The surface that the binder covers is formed mostly by two helical stretches of the target, a zinc-finger-containing protein from Pseudomonadota whose sequence here may be a single domain. One stretch offers nonpolar side chains interrupted by charged ones; the other lies near the end of the chain and adds a second nonpolar patch. Both the structures and the binding effects described here are computed, and none has been measured.

Target sequence: MSKLQTNSQAVPPPNQFWNGTTAICAYCRAPAKLTDFGGERYPYRKDFGLLWVCPRCPDTFVGCHPNTVLPLGRTANKELREAKKAAHEAFDPLWRGKIAIEGCRPHKARKLGYTWLAGRLGIHVDQCHIGWFDIDQCQRVVDVCTPYLRKVA

Starting minibinder, the first parent sequence: GNEDKKPASPENLAKFRKMVDEIEAEAKEVGGSPELLALIKAAKNAKSMAQLFELFAKYRAALKAKGKKPTEKDKEIAYKLFFAGVVYFLFKQ

Structure prediction before any mutation:
Amino acid sequence: MSKLQTNSQAVPPPNQFWNGTTAICAYCRAPAKLTDFGGERYPYRKDFGLLWVCPRCPDTFVGCHPNTVLPLGRTANKELREAKKAAHEAFDPLWRGKIAIEGCRPHKARKLGYTWLAGRLGIHVDQCHIGWFDIDQCQRVVDVCTPYLRKVA
Amino acid sequence: GNEDKKPASPENLAKFRKMVDEIEAEAKEVGGSPELLALIKAAKNAKSMAQLFELFAKYRAALKAKGKKPTEKDKEIAYKLFFAGVVYFLFKQ
């Protein structure tokens, strides 16, 4: 029985940061190491599950989808992790609101959200996933989404 | 994750409740539906994003039970309430 398999189509297509089996460090291009709690360079004192950790760059890693080894995105240093967090904080409420107010199913709401976001960013929807963004793309997400949140603050 | 279940700080809860009062006044001024007004009134007691989500689910259920759909004005006000929850329950200060 494999704890690392899932029935969802969780395996992302290969890209410059994921070769189909291994995360590739976004900064130094070294293969990241799949690391469990307590392993070498594991960044947390608590068990947050499996992480892809860069063996060279300090404090550079990415988590996995639940019960898989599939990376949530490109490996990230602290600056990029903070940028991804800000992007999600700005973007996710827009599609979560469709669930809450309009009863849209979660996967559809998220898909509609990313389709809208791709249009605003001028990129193809297949390339529009915050986890895979660089810091400039994350900033653009914040810039595009924040005006909608400002209506209440 | 479970960030939705985190209770708001006392400071953010006070700010949220002040915003809910303003949203309630707007909803009454524009003639918001009874279901919307009930949602806003219940939101005064919400202490977390998870609780607010549950209130929205009750709101949708009440509309469905009456065969109603929200007007565009009701949706705009509902979104204001939802985003207030995001700002004061999920964002750190």

On the target, the first stretch runs from Glu89 to Glu102 and the second from Tyr148 to Val152, with Gly103 and Ala153 in adjoining loops. The binder meets them mainly through helix 4. Its Phe82 lies against Pro93, Arg96, Gly97, Ala100 and Ile101 of the target, while its Phe83 reaches Pro93, Leu94, Leu149 and Val152. From helix 3, the binder's Phe56 covers Ala100 and Ile101, and its Arg60 hydrogen-bonds to the backbone of Ile99 and Ala100.

## Candidate 1: p.Phe56Met, p.Tyr79His, p.Phe82Arg and p.Phe91Lys

This quadruple mutation, compared with the parent sequence, is predicted to reduce affinity for the target severely. The parent sequence is retained. Three of the four positions lose an aromatic ring, and Tyr79, which hydrogen-bonds to the target's Glu102, becomes histidine. The model offers no reliable placement for the new side chains. One plausible contributor is Arg82, which would bring positive charge towards the target's Arg96, but the four effects cannot be separated.

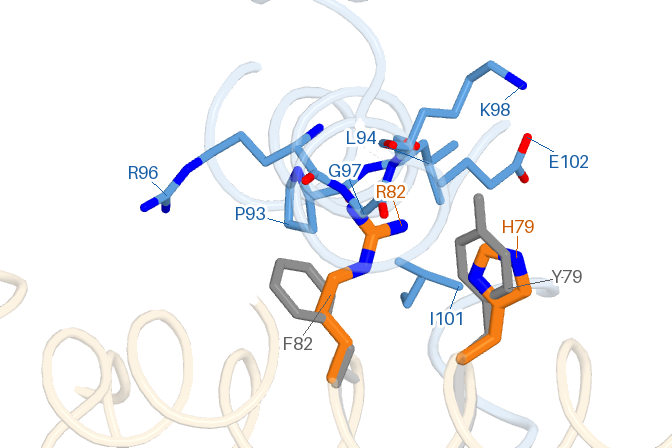
p.Tyr79His and p.Phe82Arg laid onto the parent pose, with old side chains in gray, new ones in orange and target residues including Arg96, Gly97, Ile101 and Glu102 in blue. Throughout, dashed lines are the polar contacts of just the one model drawn; a bond that most other predictions lack is treated as absent in the text.

## Candidate 2: p.Met19Gln

Against the parent sequence, p.Met19Gln is predicted to leave the binder essentially unchanged, and it is not carried forward. Residue 19 lies in helix 1, where methionine only grazes the target's Val152. Glutamine instead hydrogen-bonds to the backbone of Val152. Elsewhere, the binder's Val87 loses its contact with the target's Ala153. The new polar contact may simply be offset by that loss.

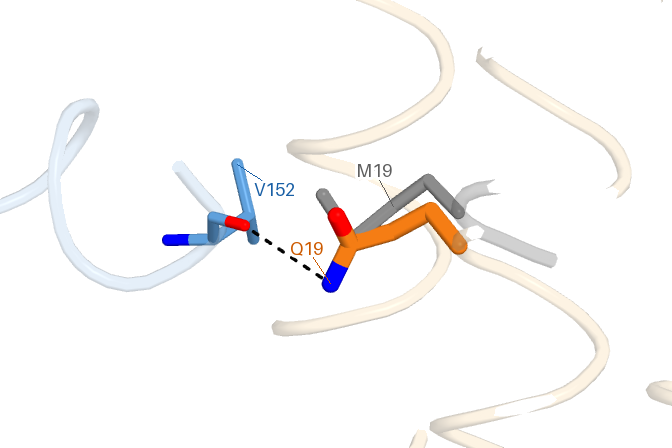
p.Met19Gln beside the target's Val152.

## Candidate 3: p.Phe82Met

The p.Phe82Met variant is set against the parent sequence, and its predicted binding to the target is found to be far inferior. The parent sequence stands. Phenylalanine at this helix 4 position covers the target from Pro93 to Ile101; methionine sits instead against Lys151 and Val152, and the whole binder shifts. Contacts from the binder's Arg60, Lys75 and Ala78 are also lost. Methionine is nonpolar too, so the missing aromatic ring is the likelier cause.

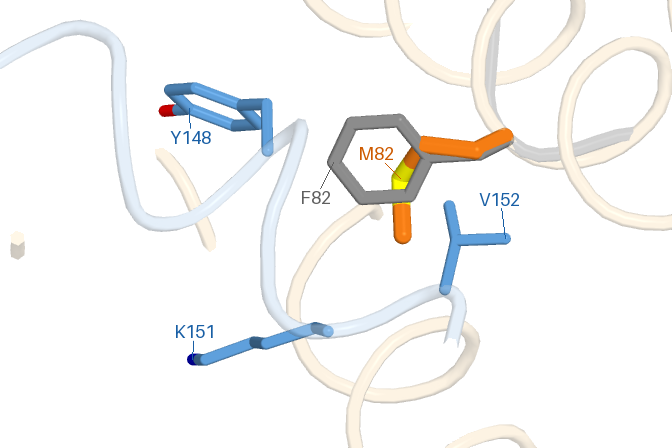
p.Phe82Met with the old binder laid onto the new pose, near the target's Tyr148, Lys151 and Val152.

## Candidate 4: p.Phe56Glu, p.Phe82Ile and p.Val86Ile

This triple mutation, compared with the parent sequence, is predicted to reduce affinity for the target by a large margin, and none of it is kept. In the parent, Phe56 and Phe82 share the target's Ala100 and Ile101, and Val86 touches Pro93. No trustworthy new arrangement emerges from the model. Glu56 would set a charge against a nonpolar patch, and Ile82 again lacks a ring; either could contribute.

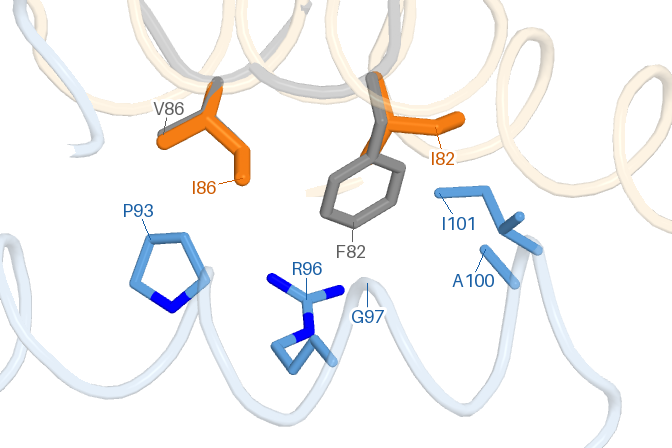
p.Phe82Ile and p.Val86Ile laid onto the parent pose, near the target's Pro93, Arg96, Gly97, Ala100 and Ile101.

## Candidate 5: p.Glu29Lys, p.Ser48Asn and p.Phe83Tyr

Against the parent sequence, this combination is predicted to leave the binder about as good as before, so the parent sequence stays in place. Residues 29 and 48 have no lasting contact with the target in either form. At position 83 in helix 4, tyrosine gives up the target's Pro93 but keeps Leu94, Leu149 and Val152 and adds Ala153. Retention of the ring may explain why so much of this contact survives.

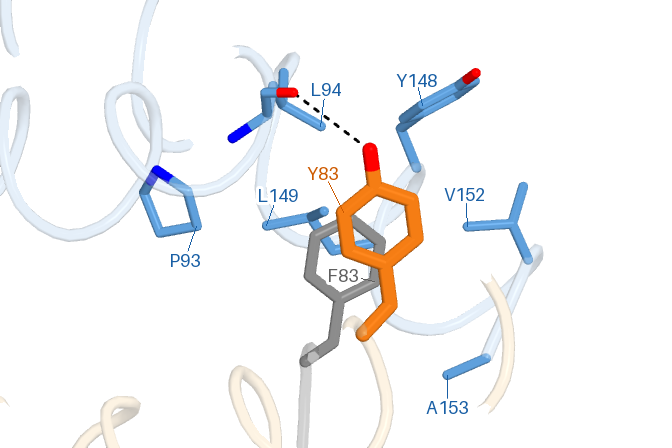
p.Phe83Tyr among the target's Pro93, Leu94, Leu149, Val152 and Ala153.

## Candidate 6: p.Phe91Arg

The p.Phe91Arg variant is set against the parent sequence, and its predicted binding to the target is found to be superior. It becomes the new parent sequence. Residue 91 lies in the loop after helix 4, where phenylalanine rests on the target's Glu89 and Leu149. Arginine makes only slight contact with Glu89 and none with Leu149. Its positive charge may suit the acidic Glu89 better, although the contacts themselves are fewer.

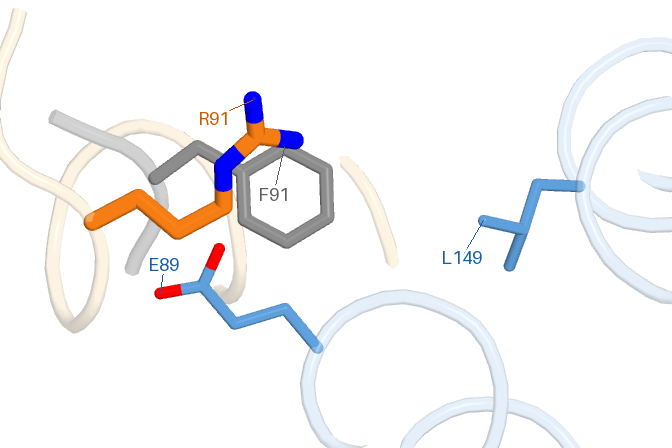
p.Phe91Arg near the target's Glu89 and Leu149.

## Candidate 7: p.Phe56Gly, p.Glu76Trp and p.Phe82Asp

This triple mutation, compared with the parent sequence, is predicted to reduce affinity for the target drastically, and it is dropped. The binder settles elsewhere on the target. Trp76, replacing a glutamate without steady contacts, now hydrogen-bonds to the backbone of Thr6 and Gln9 and lies against Val11, His65 and Leu70, among others. Gly56 touches nothing lasting, and Asp82 meets Val69. The loss of two aromatic anchors probably weakens the original placement.

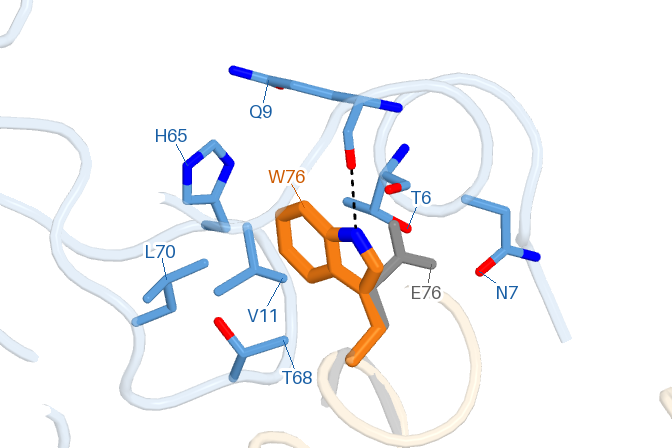
p.Glu76Trp with the old binder laid onto the new pose, near the target's Thr6, Gln9, Val11, His65 and Leu70.

## Candidate 8: p.Phe82Tyr, p.Phe83Leu and p.Lys92Arg

Against the parent sequence, this combination is predicted to leave the binder a poorer one, and the parent sequence is unchanged. Tyr82 hydrogen-bonds to the backbone of the target's Pro93 and keeps Gly97 and Ala100, but loses Arg96 and Ile101. Leu83 retains only Val152. The binder's Asp4 also loses its salt bridge with Arg96. Leucine's smaller side chain may account for part of the reduced contact at position 83; residue 92 has no steady partner before or after.

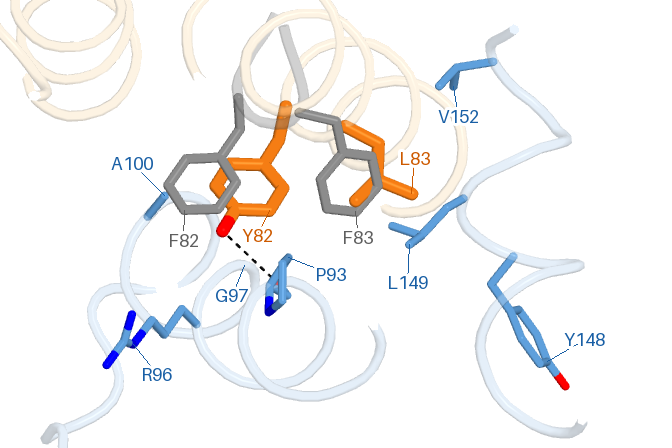
p.Phe82Tyr and p.Phe83Leu facing the target's Pro93, Arg96, Gly97, Ala100 and Val152.

## Candidate 9: p.Met19Gln, p.Val20Ala and p.Tyr79Leu

The triple variant is set against the parent sequence, and its predicted binding to the target is found to be superior. All three mutations enter the parent sequence. Residues 19 and 20 in helix 1 make no lasting contact in either form. In helix 4, Tyr79 touches the target's Gly97 and Ile101 and hydrogen-bonds to Glu102; Leu79 keeps Gly97 and gains Val152. A nonpolar side chain plausibly suits that valine, but no single mutation can be credited.

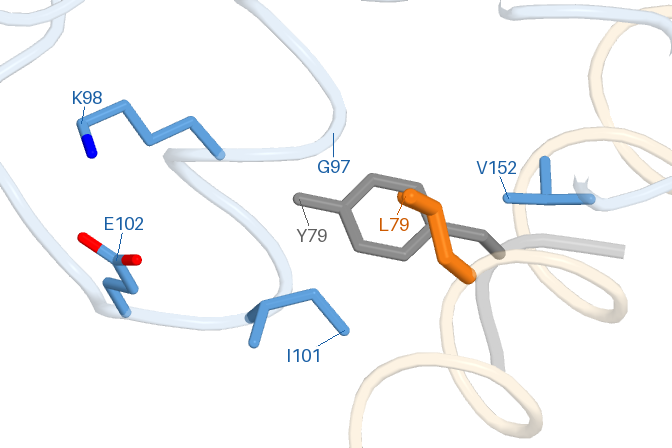
p.Tyr79Leu near the target's Gly97, Ile101, Glu102 and Val152.

## Candidate 10: p.Arg60Lys, p.Lys75Arg and p.Phe82Leu

This combination, compared with the parent sequence, is predicted to reduce affinity for the target greatly. It is set aside. In the parent, Arg60 hydrogen-bonds to the backbone of the target's Ile99 and Ala100, Lys75 lies on Ile101, and Phe82 covers Arg96, Gly97 and Ala100. The variant's contacts cannot be read with confidence. Positions 60 and 75 keep their positive charge, so the lost ring at position 82 is a reasonable suspect, though not an isolated one.

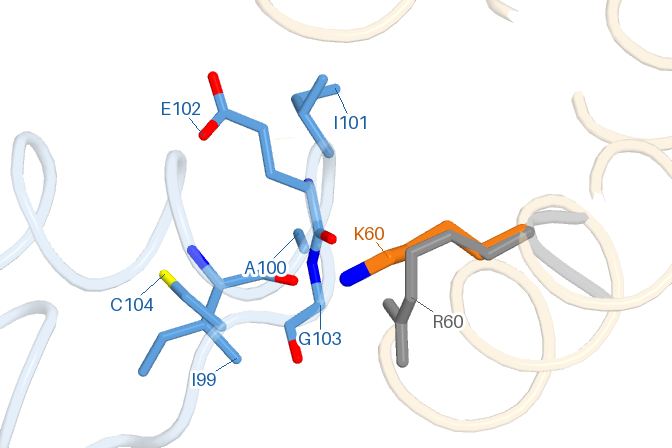
p.Arg60Lys laid onto the parent pose, near the target's Ile99, Ala100, Ile101, Glu102 and Gly103.

## Candidate 11: p.Phe82Val

Against the parent sequence, p.Phe82Val is predicted to leave the binder a much poorer one, and the phenylalanine remains. Valine keeps the target's Arg96 but loses Gly97 and Ala100. The binder's Phe56 and Arg60 both leave Ile101, and its Arg91 loses a hydrogen bond to the backbone of Glu89. Valine is smaller and has no ring, which probably leaves this part of the interface poorly filled.

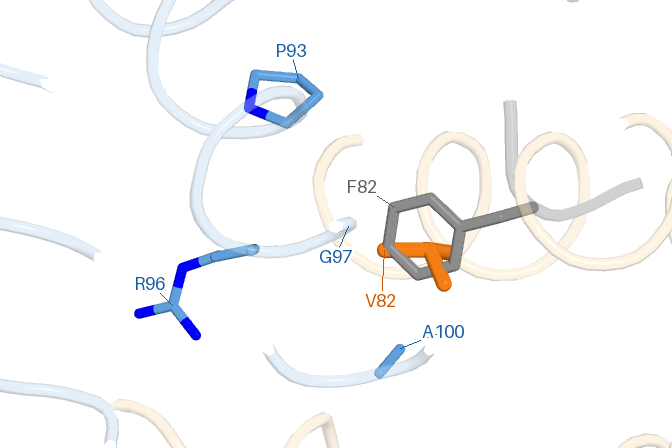
p.Phe82Val near the target's Pro93, Arg96, Gly97 and Ala100.

## Candidate 12: p.Phe56Tyr, p.Ala78Glu, p.Leu79Lys and p.Arg91Ile

The quadruple variant is set against the parent sequence, and its predicted binding to the target is found to be far inferior. No mutation is retained. The binder adopts a different placement: Tyr56 has no steady contact, while Glu78 and Lys79 make only marginal ones. Ile91 exchanges Glu89 for a new set of target residues, including Leu94, Leu112 and Trp116. Introducing charge at positions 78 and 79, which face largely nonpolar surface, may favor the displacement.

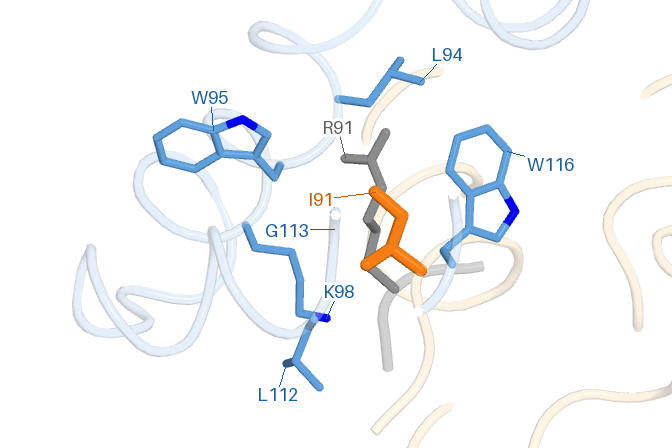
p.Arg91Ile with the old binder laid onto the new pose, near the target's Leu94, Lys98, Leu112, Gly113 and Trp116.

## Candidate 13: p.Phe53Glu

This mutation, compared with the parent sequence, is predicted to reduce affinity for the target. The parent sequence is kept. In helix 3, Phe53 lies against the target's Arg96, Ile99 and Ala100. Glu53 forms a salt bridge with Arg96 but gives up the other two. The opposite charges match, yet the gain apparently does not repay the lost nonpolar contact.

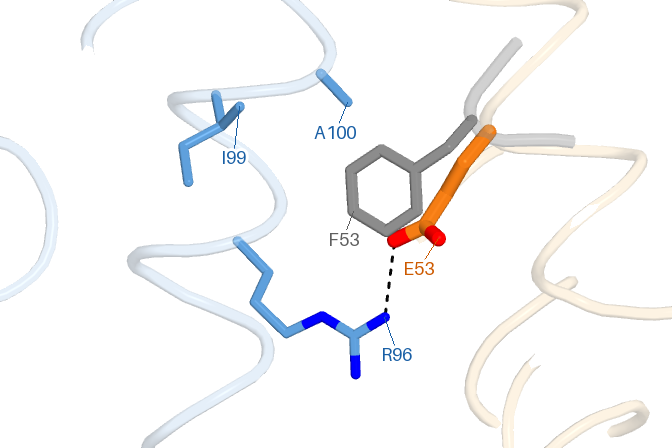
p.Phe53Glu near the target's Arg96, Ile99 and Ala100.

## Candidate 14: p.Phe53Leu, p.Ala78Leu, p.Phe82Tyr and p.Phe83Leu

Against the parent sequence, this combination is predicted to leave the binder a better one, and all four mutations are carried forward. Leu53 barely reaches the target's Ala100, whereas Leu78 settles on Ile101. Tyr82 keeps Arg96, Gly97 and Ala100 and adds Pro93; Leu83 holds Pro93 and Leu149 and gains Leu94 and Tyr148. The binder's Lys75 also forms a salt bridge with Glu102. Larger nonpolar bulk at position 78 may help, but the shares are unresolved. The Tyr82 and Leu83 pair also occurs in the poorer candidate 8, so its value seems to depend on context.

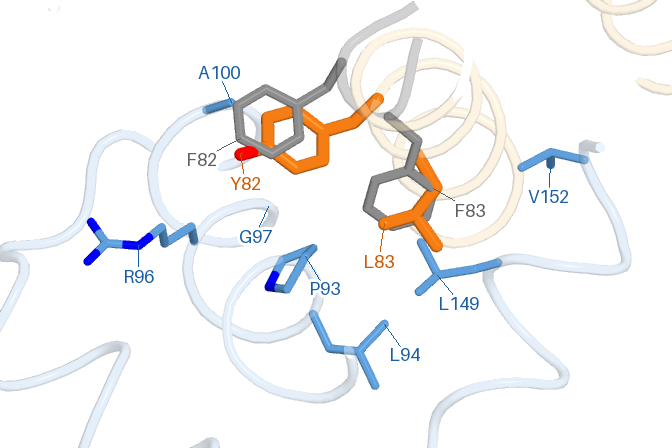
p.Phe82Tyr and p.Phe83Leu among the target's Pro93, Leu94, Arg96, Gly97, Ala100 and Leu149.

## Candidate 15: p.Tyr88Trp

The p.Tyr88Trp variant is set against the parent sequence, and its predicted binding to the target is found to be inferior. Tyrosine stays. Near the end of helix 4, Tyr88 lies against the target's Ala153; Trp88 loses that contact and only brushes Val152. The larger tryptophan perhaps fits less well here.

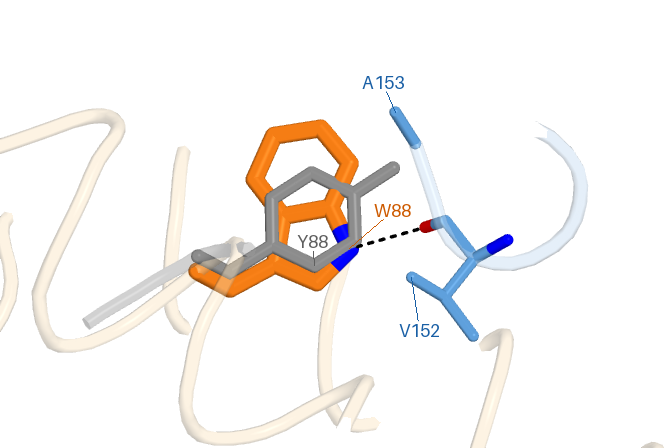
p.Tyr88Trp near the target's Val152 and Ala153.

## Candidate 16: p.Gln19Leu, p.Phe56Ile, p.Lys75Glu and p.Val87Thr

This quadruple mutation, compared with the parent sequence, is predicted to reduce affinity for the target profoundly, and it is discarded. The parent has Gln19 on the target's Val152, Phe56 on Ala100 and Ile101, Lys75 paired with Glu102, and Val87 on Ala153. The model does not settle on a dependable replacement for these contacts. Glu75 would replace an attraction to Glu102 with like-charge repulsion, a likely but unisolated contributor.

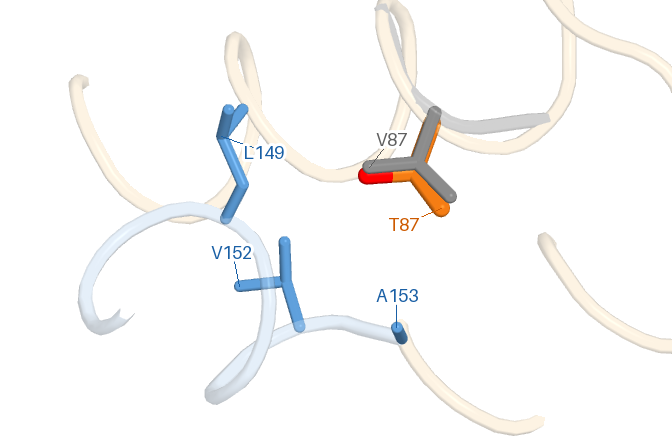
p.Val87Thr laid onto the parent pose, near the target's Leu149, Val152 and Ala153.

## Candidate 17: p.Lys41Glu, p.Tyr82Phe, p.Leu83Phe and p.Arg91Glu

Against the parent sequence, this combination is predicted to leave the binder a far poorer one, and the parent sequence is preserved. Phe82 retains all the target contacts of Tyr82, and Phe83 even adds Val152. Residue 41 has no steady contact in either form. Glu91, however, loses both the packing on the target's Glu89 and the hydrogen bond to its backbone. Like charges probably disfavor that approach, although the contacts do not fully explain so large a loss.

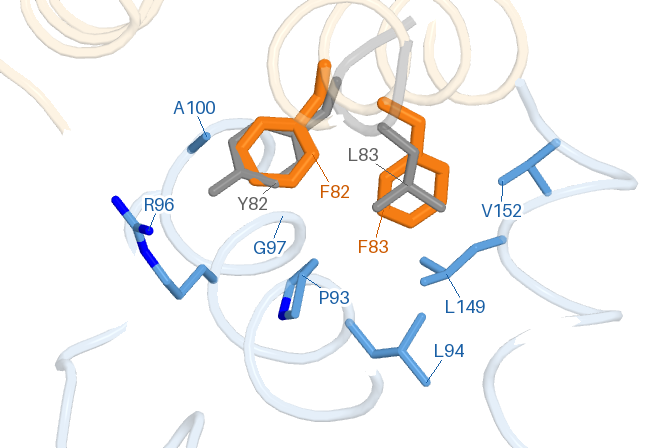
p.Tyr82Phe and p.Leu83Phe near the target's Pro93, Leu94, Arg96, Leu149 and Val152.

## Candidate 18: p.Lys80Met

The p.Lys80Met variant is set against the parent sequence, and its predicted binding to the target is found to be superior. The mutation joins the parent sequence. Lys80 in helix 4 touches the target's Val152; Met80 keeps that contact and adds Lys151. The binder's Tyr88 also gains a hydrogen bond to the backbone of Ala153. Replacing a charged side chain with a nonpolar one plausibly suits Val152 and removes a positive charge near Lys151.

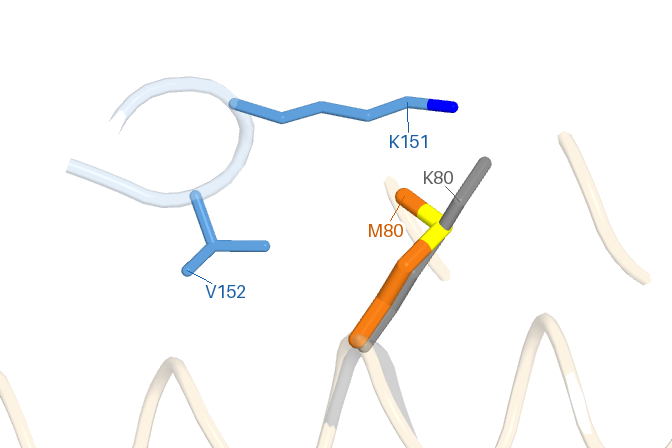
p.Lys80Met near the target's Lys151 and Val152.

## The resulting design and what the target favors

The last parent sequence is the best overall, with much stronger predicted binding than the starting design and a confidently modelled interface.

Final binder sequence: GNEDKKPASPENLAKFRKQADEIEAEAKEVGGSPELLALIKAAKNAKSMAQLLELFAKYRAALKAKGKKPTEKDKEILLMLYLAGVVYFLRKQ

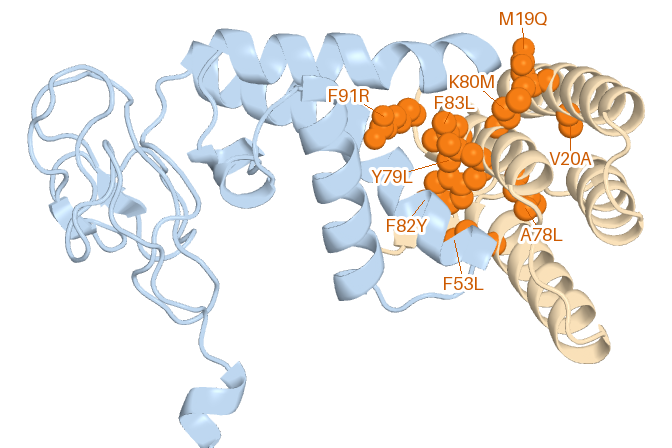
The whole final complex, with the target in pale blue, the binder in pale orange and the side chains that differ from the start as orange spheres.

The predictions favor an aromatic residue at binder position 82, against the target's Pro93, Arg96, Gly97 and Ala100. Methionine and valine each cause a large predicted loss alone, and isoleucine, leucine, arginine and aspartate appear only in failed combinations. Tyrosine is present in the best design, but its own contribution is not isolated.

Around this center, the final design places leucines at positions 78, 79 and 83 and methionine at 80 against mostly nonpolar target surface. Only the methionine is supported by a single mutation. Phe56 remains on Ala100 and Ile101; every replacement fails, but always in company. Tyr88 is preferred to tryptophan beside Ala153.

Charge appears to matter at the edges. Arginine at position 91 is favored near the target's Glu89, and Lys75 pairs with Glu102; glutamate at either position occurs only in failed combinations. Arg60 supplies a hydrogen bond to the backbone of Ala100. The predictions advise against trading the nonpolar contacts of position 53 for a glutamate, even one that pairs with Arg96, and against leaving position 82 without a ring.